Scientist: The target is a DUF4363 domain-containing protein from Clostridium: MKNILTSLGLFLALISFMFYSHIKLNKACIEIIDISENLEELISNEDWEGGYTKAIELIDSVTQSSTPLSLYINHTEFDNISSEAIKLTQYIETTDEEDSLASIHLIKFSAETMLKLQEIRLKNIF

The starting nanobody, numbered sequentially, is: DVQLQESGGGLVQAGGSLRLSCAASGSLGELQTVGWWRQAPGKEREFVARIKGGGLMYLADSVKGRFTISIDSAENTLALQMNRLKPEDTAVYYCFALDQLVYWGQGTQVTVSS

This is the structural model for those sequences.
């Protein structure tokens, strides 16, 4: 009896953690996509100061999403996004529109891919 | 982790000067970028100035010619010299560092009266 209640408690805790982690990851991906779209507009209009500001905001968003609770999914993709965003700040500083837009599109694609994989994984569990 | 502590903020009349300092827990010279941002009441945080590794400096257009950014390697502090201050410069000034992550200080208030 006590072992069954203990096992049920652990199961419910795991489900709650999984649900929490899924929600947090989806929000992080959507935020990265939104910032990337804003960045694309800023760079296309040659607003390099605004673009730099948004690129730092992007890195800050990834920084805050890299807590231990964010390890539910592929940590490597967050690292790749952070690395590309750091490169993006350098392209912005040299007013390199072509490399900036390429970087922004790669970041957006990576976040969209993470979001899509989360939807597929949830379907496979249920 | 990089911990940042700002100092030197205060109240000053328009046309006056202030010098902000930022102390870091790690070597400032080893960071990719260090700098200053500010946030005026009811507005988004905006870039002010930064120094990259190698000593290359960037300043926002709104502060070029009035603000100077420097690193004191001996004291491991980042400084922002603000001259010819305007009421528009009133904000909370944040020290920031960029490495693999973004690190922020707690902020120091700068108020420029008319």
């Amino acid at each position: 009896m006590k072992n069954i209640l203990t096992s049920l408690g652990l199961f419910l805790a795991l489900i709650s953690f999984m649900f929490y982690s899924h929600i947090k990851l989806n929000k992080a991906c959507i935020e990265i996509i939104d910032i990337s779209e804003n960045l694309e507009e800023l760079i296309s209009n040659e607003d390099w100061e605004g673009g730099y500001t948004k690129a730092i905001e992007l890195i800050d968003s990834v920084t805050q999403s890299s807590t231990p609770l964010s390890l539910y999914i592929n940590h490597t993709e967050f690292d790749n996004i952070s690395s590309e965003a750091i490169k993006l700040t350098q392209y912005i500083e040299t007013t390199d529109e072509e490399d900036s837009l390429a970087s922004i599109h790669l970041i957006k694609f990576s976040a969209e891919t993470m979001l899509k994989l989360q939807e597929i994984r949830l379907k496979n569990i249920f | 982790d990089v911990q940042l502590q700002e100092s030197g903020g205060g109240l000053v009349q328009a046309g006056g000067s202030l010098r902000l300092s930022c102390a870091a827990s790690g070597s400032l010279g080893e960071l990719q970028t260090v700098g200053w941002w500010r946030q005026a009441p009811g507005k988004e945080r905006e870039f002010v100035a930064r120094i990259k590794g190698g000593g290359l400096m960037y300043l926002a257009d709104s502060v070029k010619g009035r603000f100077t950014i420097s690193i004191d390697s001996a004291e491991n502090t980042l400084a922002l010299q603000m001259n010819r201050l305007k009421p528009e410069d009133t904000a909370v000034y944040y020290c920031f560092a960029l490495d693999q992550l973004v690190y922020w200080g707690q902020g120091t208030q700068v108020t420029v009266s008319s």

Colleague: All structures and effects here come from computed predictions, not measurements.

Scientist: The first variant changes the binder's Tyr58 to Lys and Phe96 to Lys. Tyr58 rests against target Glu93, while Phe96 grazes target Tyr52 and Ile56. Harmful or helpful?

Colleague: Very harmful, as predicted. No reliable pose emerges. A charge beside hydrophobic Ile56 may be costly, but neither edit is isolated.

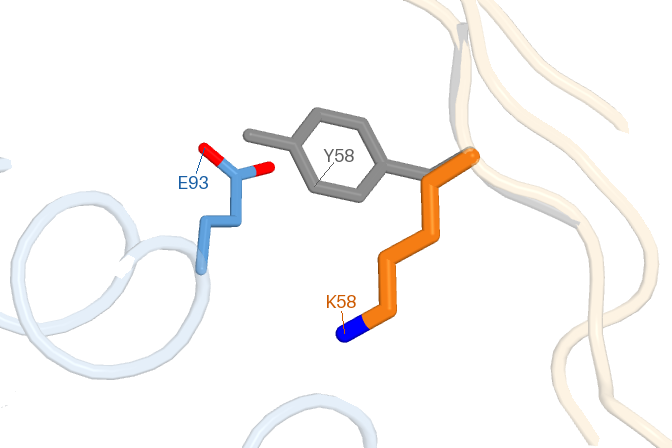
Tyr58 to Lys near target Glu93, overlaid on the parent's pose, with the old side chain gray, the new orange and target residues blue. These views use one predicted model apiece and draw its polar contacts as dashes; the text goes by what most predictions agree on, which may be fewer bonds.

Scientist: Is binding lost with Tyr58 to Phe plus Leu98 to Ile? CDR3's Leu98 contacts target Ile59.

Colleague: Yes, predicted binding declines. Phe58 still meets Glu93, but Ile98 shifts to target Ile86, and binder Val102 loses target Ile56. Ile's branching may disturb the loop's fit, though the missing hydroxyl could also matter.

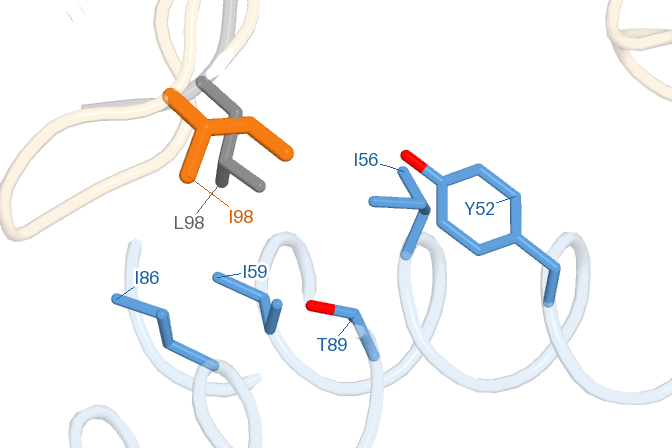
Leu98 to Ile, with target Ile56, Ile59, Ile86 and Thr89.

Scientist: From the same parent, which direction does binding move with Tyr58 to Arg and Leu98 to Tyr?

Colleague: Sharply downward in the prediction, leaving no dependable pose. Tyr may be too bulky near Ile59, though either edit could be responsible.

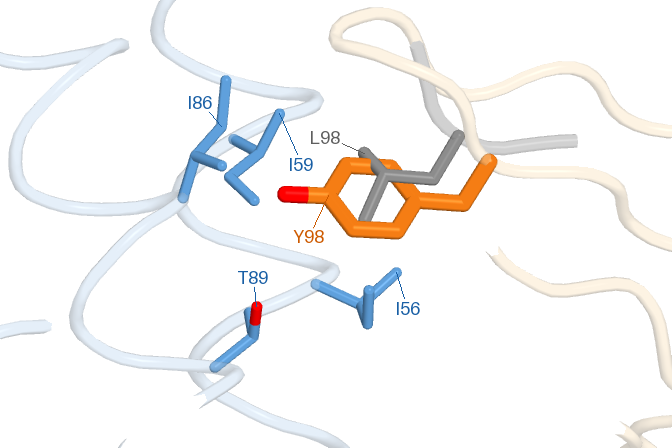
Leu98 to Tyr, with target Ile56, Ile59, Ile86 and Thr89.

Scientist: Is Lys52 to Tyr with Tyr58 to Arg an improvement? Both old CDR2 residues touch target Glu93, Lys52 through a salt bridge.

Colleague: Yes, a predicted improvement, and this becomes the parent. Binder Tyr52 lies against Glu93, while Arg58 takes up a salt bridge to it and hydrogen-bonds to its backbone. Binder Gln32 and Leu98 also gain target Thr89. That double grip by Arg58 plausibly helps, though the edits share the credit.

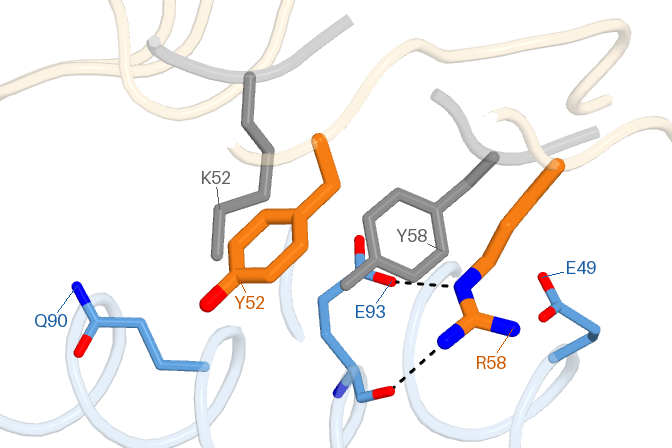
Lys52 to Tyr and Tyr58 to Arg, with target Glu49, Gln90 and Glu93.

Scientist: Are Arg50 to Gly and Leu98 to Ile harmful or helpful together? Arg50 salt-bridges target Glu49 and Glu93 and leans on target Tyr52; Leu98 now contacts Thr89.

Colleague: The prediction is severely harmful, with no trustworthy pose. Gly cannot pair with either glutamate, a likely cost, but Ile98 also appeared in an earlier setback.

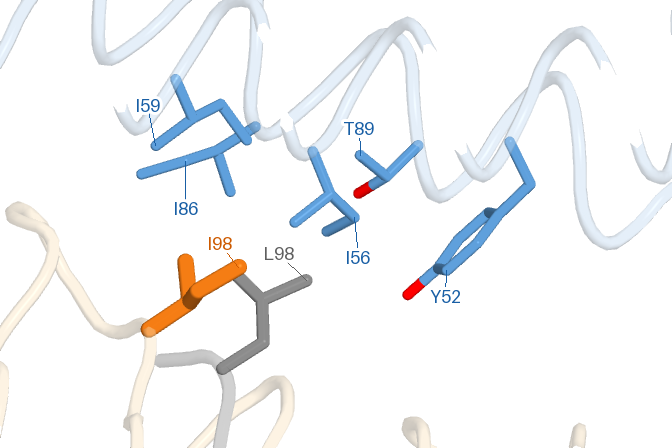
Leu98 to Ile, with target Ile56, Ile59, Ile86 and Thr89.

Scientist: Phe96 sits against target Ile56. Is binding lost with Phe96 to Leu?

Colleague: No, it's predicted to be preserved, and the parent stays. Leu96 only brushes Ile56, while binder Trp37 gains target Tyr52, perhaps compensating. The ring seems dispensable.

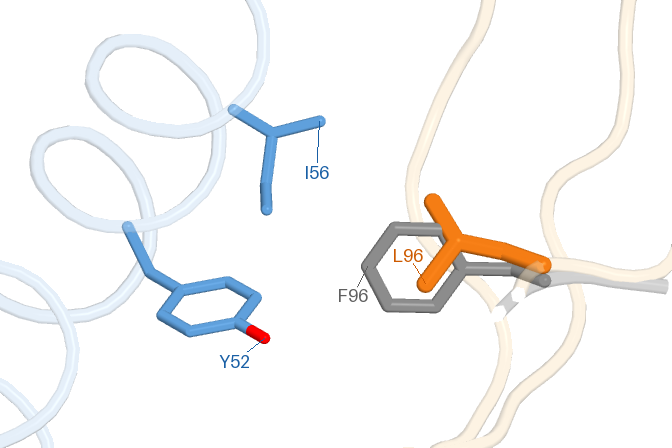
Phe96 to Leu, with target Tyr52 and Ile56.

Scientist: Where does binding move with Gln32 to Ser and Arg58 to Gly? CDR1's Gln32 hydrogen-bonds to target Thr89 and Gln90, and Arg58 holds Glu93.

Colleague: Steeply downward, by prediction, and the pose becomes uncertain. Gly gives up the salt bridge and Ser may be too short to reach, but their costs can't be separated.

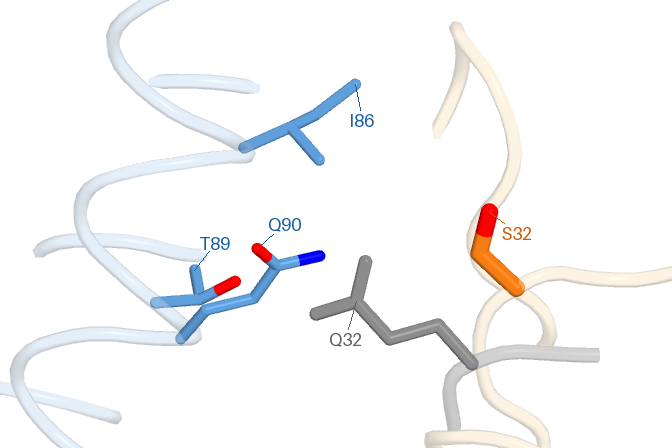
Gln32 to Ser, with target Ile86, Thr89 and Gln90.

Scientist: CDR3's Leu101 skims target Thr63 and Ile86. Does Leu101 to Gly improve binding?

Colleague: Yes, the prediction improves, and Gly101 is carried forward. It retains only a faint touch on Ile86, so contacts don't explain the gain. Perhaps Gly lets the loop settle more comfortably.

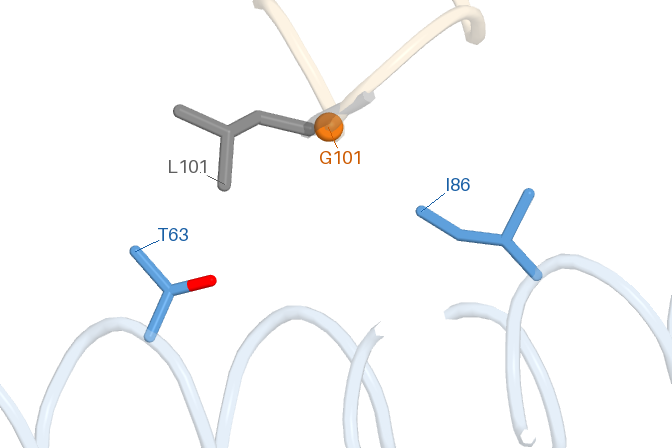
Leu101 to Gly, with target Thr63 and Ile86.

Scientist: Is Gln32 to Ile harmful or helpful, given Gln32's hydrogen bonds to Thr89 and Gln90?

Colleague: Neither; it's modelled as roughly neutral, so the parent stands. Ile32 loses both bonds yet still rests on Gln90, suggesting that packing suffices here.

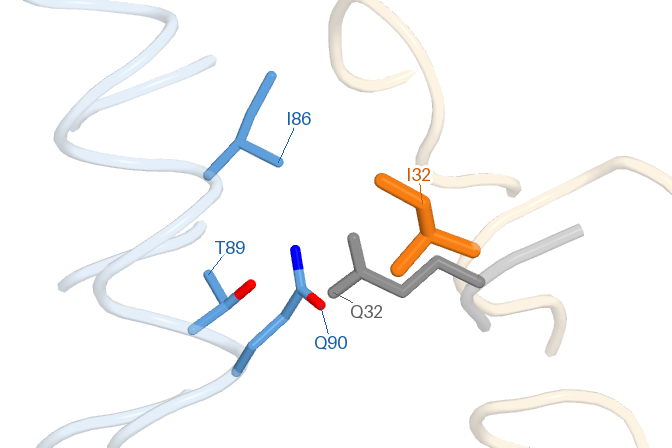
Gln32 to Ile, with target Ile86, Thr89 and Gln90.

Scientist: Is binding lost when Gln32 to Ile accompanies Val102 to Leu? CDR3's Val102 nestles against target Ile56 and Ile59.

Colleague: No, predicted binding is gained, and both edits enter the parent. Leu102 keeps those isoleucines and reaches target Asp60, while binder Leu98 adds Ile86. Since Ile32 alone was neutral, the longer Leu probably supplies the gain by covering more of the helix.

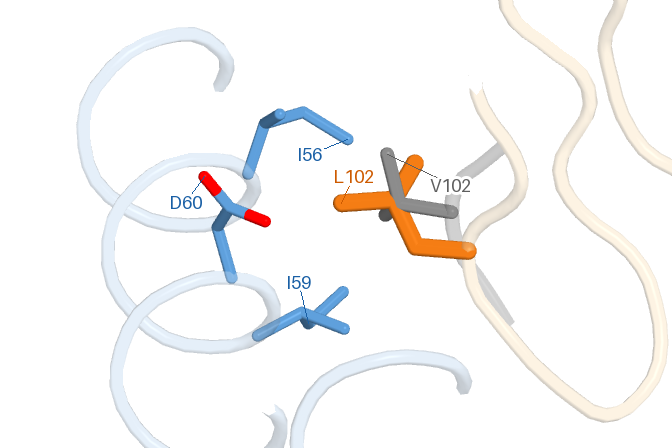
Val102 to Leu, with target Ile56, Ile59 and Asp60.

Scientist: CDR1's Gly29 makes no lasting target contact. Which way does Gly29 to Leu move binding?

Colleague: Nowhere; the prediction stays flat, and Gly remains. Leu29 finds no steady partner either, although binder Tyr52 picks up target Gln90.

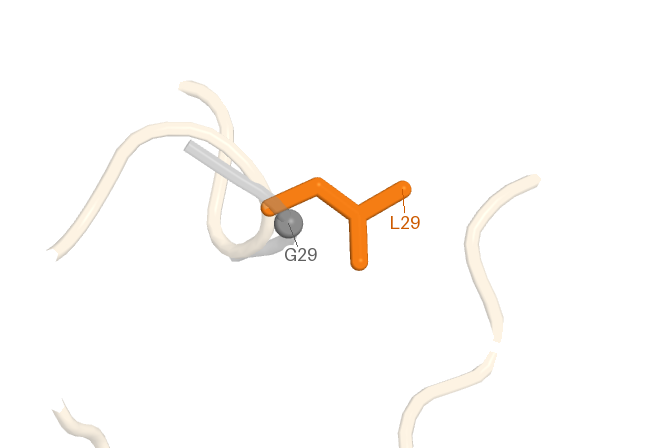
Gly29 to Leu, with no target residue close enough to draw.

Scientist: Do Tyr52 to Asn and Leu102 to Asp improve the binder? The old residues cover target Glu93 and the Ile56, Ile59 and Asp60 patch, respectively.

Colleague: No, that's a predicted regression. Asn52 hardly reaches Glu93. Asp102 hydrogen-bonds to target Thr63 but loses Ile56 and sits near the like charge of Asp60. Binder Phe96 and Leu98 gain Ile56, while Leu98 loses Ile86. Repulsion and reduced packing could both contribute.

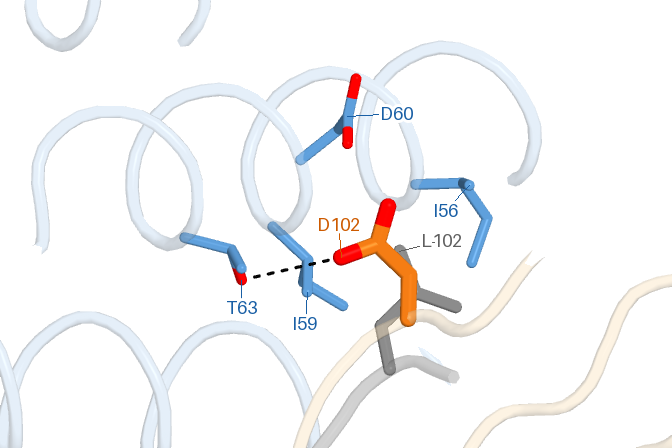
Leu102 to Asp, with target Ile56, Ile59, Asp60 and Thr63.

Scientist: CDR2's Gly53 has no stable target contact. Is Gly53 to Lys harmful or helpful?

Colleague: It's predicted to be about neutral, and isn't kept. Lys53 hydrogen-bonds to target Gln90, which binder Tyr52 also touches. A bond from a flexible side chain may be worth little against competing water.

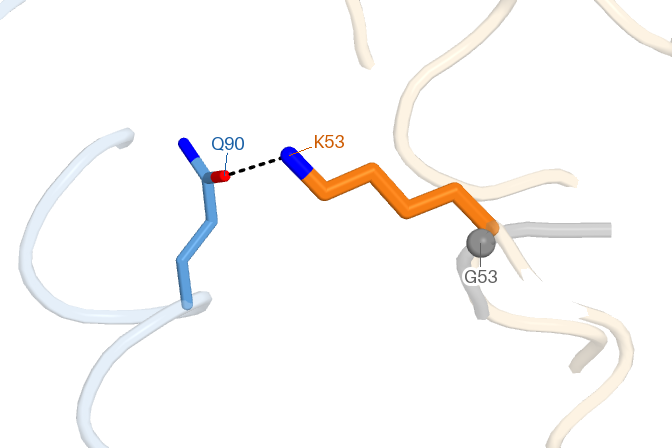
Gly53 to Lys, with target Gln90.

Scientist: Is binding lost with Gly54 to Ala and Leu56 to Val? Neither CDR2 residue consistently touches the target.

Colleague: No, computed binding holds, and the parent is unchanged. The replacements also lack steady contacts, which probably explains it.

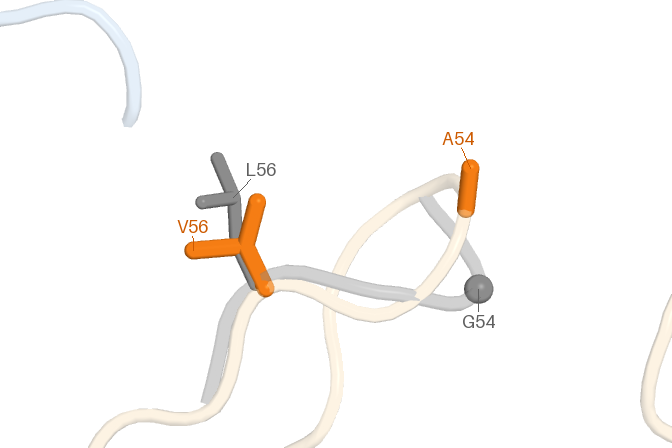
Gly54 to Ala and Leu56 to Val, with no target residue within drawing range.

Scientist: And which direction for Leu56 to Val alone?

Colleague: Predicted binding stays level, so Leu remains. Val56 likewise stays off the interface.

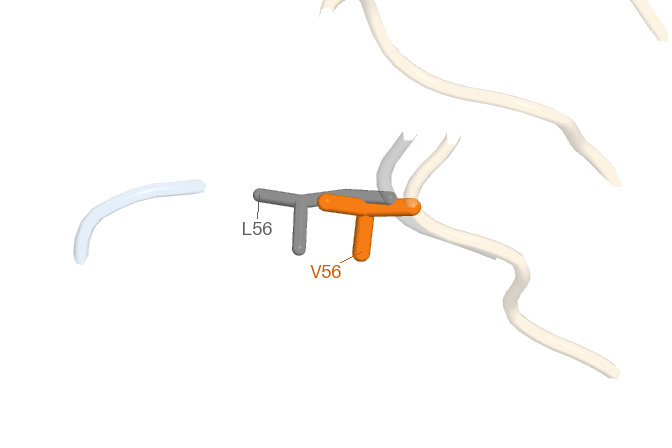
Leu56 to Val, with no target residue near enough to show.

Scientist: CDR3's Gln100 lightly touches target Ile86. Is Gln100 to Asp an improvement?

Colleague: No; predicted binding is neither better nor worse. Asp100 also just grazes Ile86, probably too peripheral for its charge to matter. Binder Arg50 adds packing on Glu93, and binder Tyr52 on Gln90, without evident benefit.

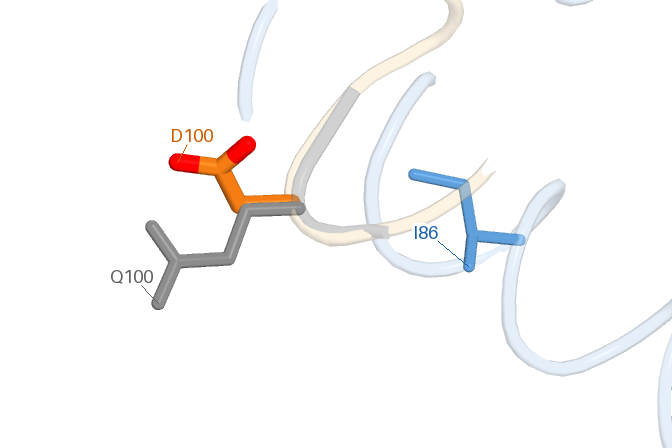
Gln100 to Asp, with target Ile86.

Scientist: Which design is best overall?

Colleague: The one carrying Gln32 to Ile, Lys52 to Tyr, Tyr58 to Arg, Leu101 to Gly and Val102 to Leu. It has a confident modelled interface and is predicted to bind far better than the start: DVQLQESGGGLVQAGGSLRLSCAASGSLGELITVGWWRQAPGKEREFVARIYGGGLMRLADSVKGRFTISIDSAENTLALQMNRLKPEDTAVYYCFALDQGLYWGQGTQVTVSS

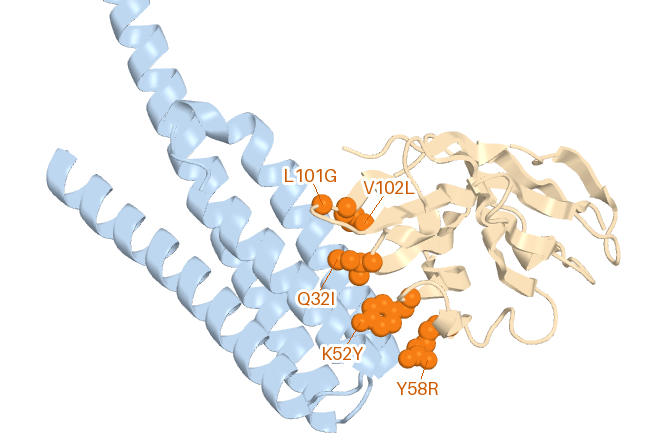
The final complex, with the target pale blue, the binder pale orange and the changed side chains as orange spheres.

Scientist: What does this target want from a binder?

Colleague: The predictions favor positive charges facing its helical glutamates, with hydrophobic packing alongside. Binder Arg50 pairs with target Glu49 and Glu93, while binder Arg58 and Tyr52 also engage Glu93. Framework Trp37 covers target Thr53 and Ile56, Trp104 meets Ile56 and hydrogen-bonds to Asp60, and Arg45 salt-bridges Asp60, though these three were never varied.

In CDR3, they favor Leu102 over the target's Ile56 and Ile59, Leu98 against its Ile86 and Thr89, and Gly at 101. Binder position 32 accepts Gln or Ile, and 96 accepts Phe or Leu. They argue against Gly replacing Arg50 or Arg58, Lys at 96, Ile or Tyr at 98, and Asn52 with an acid at 102 beside target Asp60, although each warning comes from paired edits.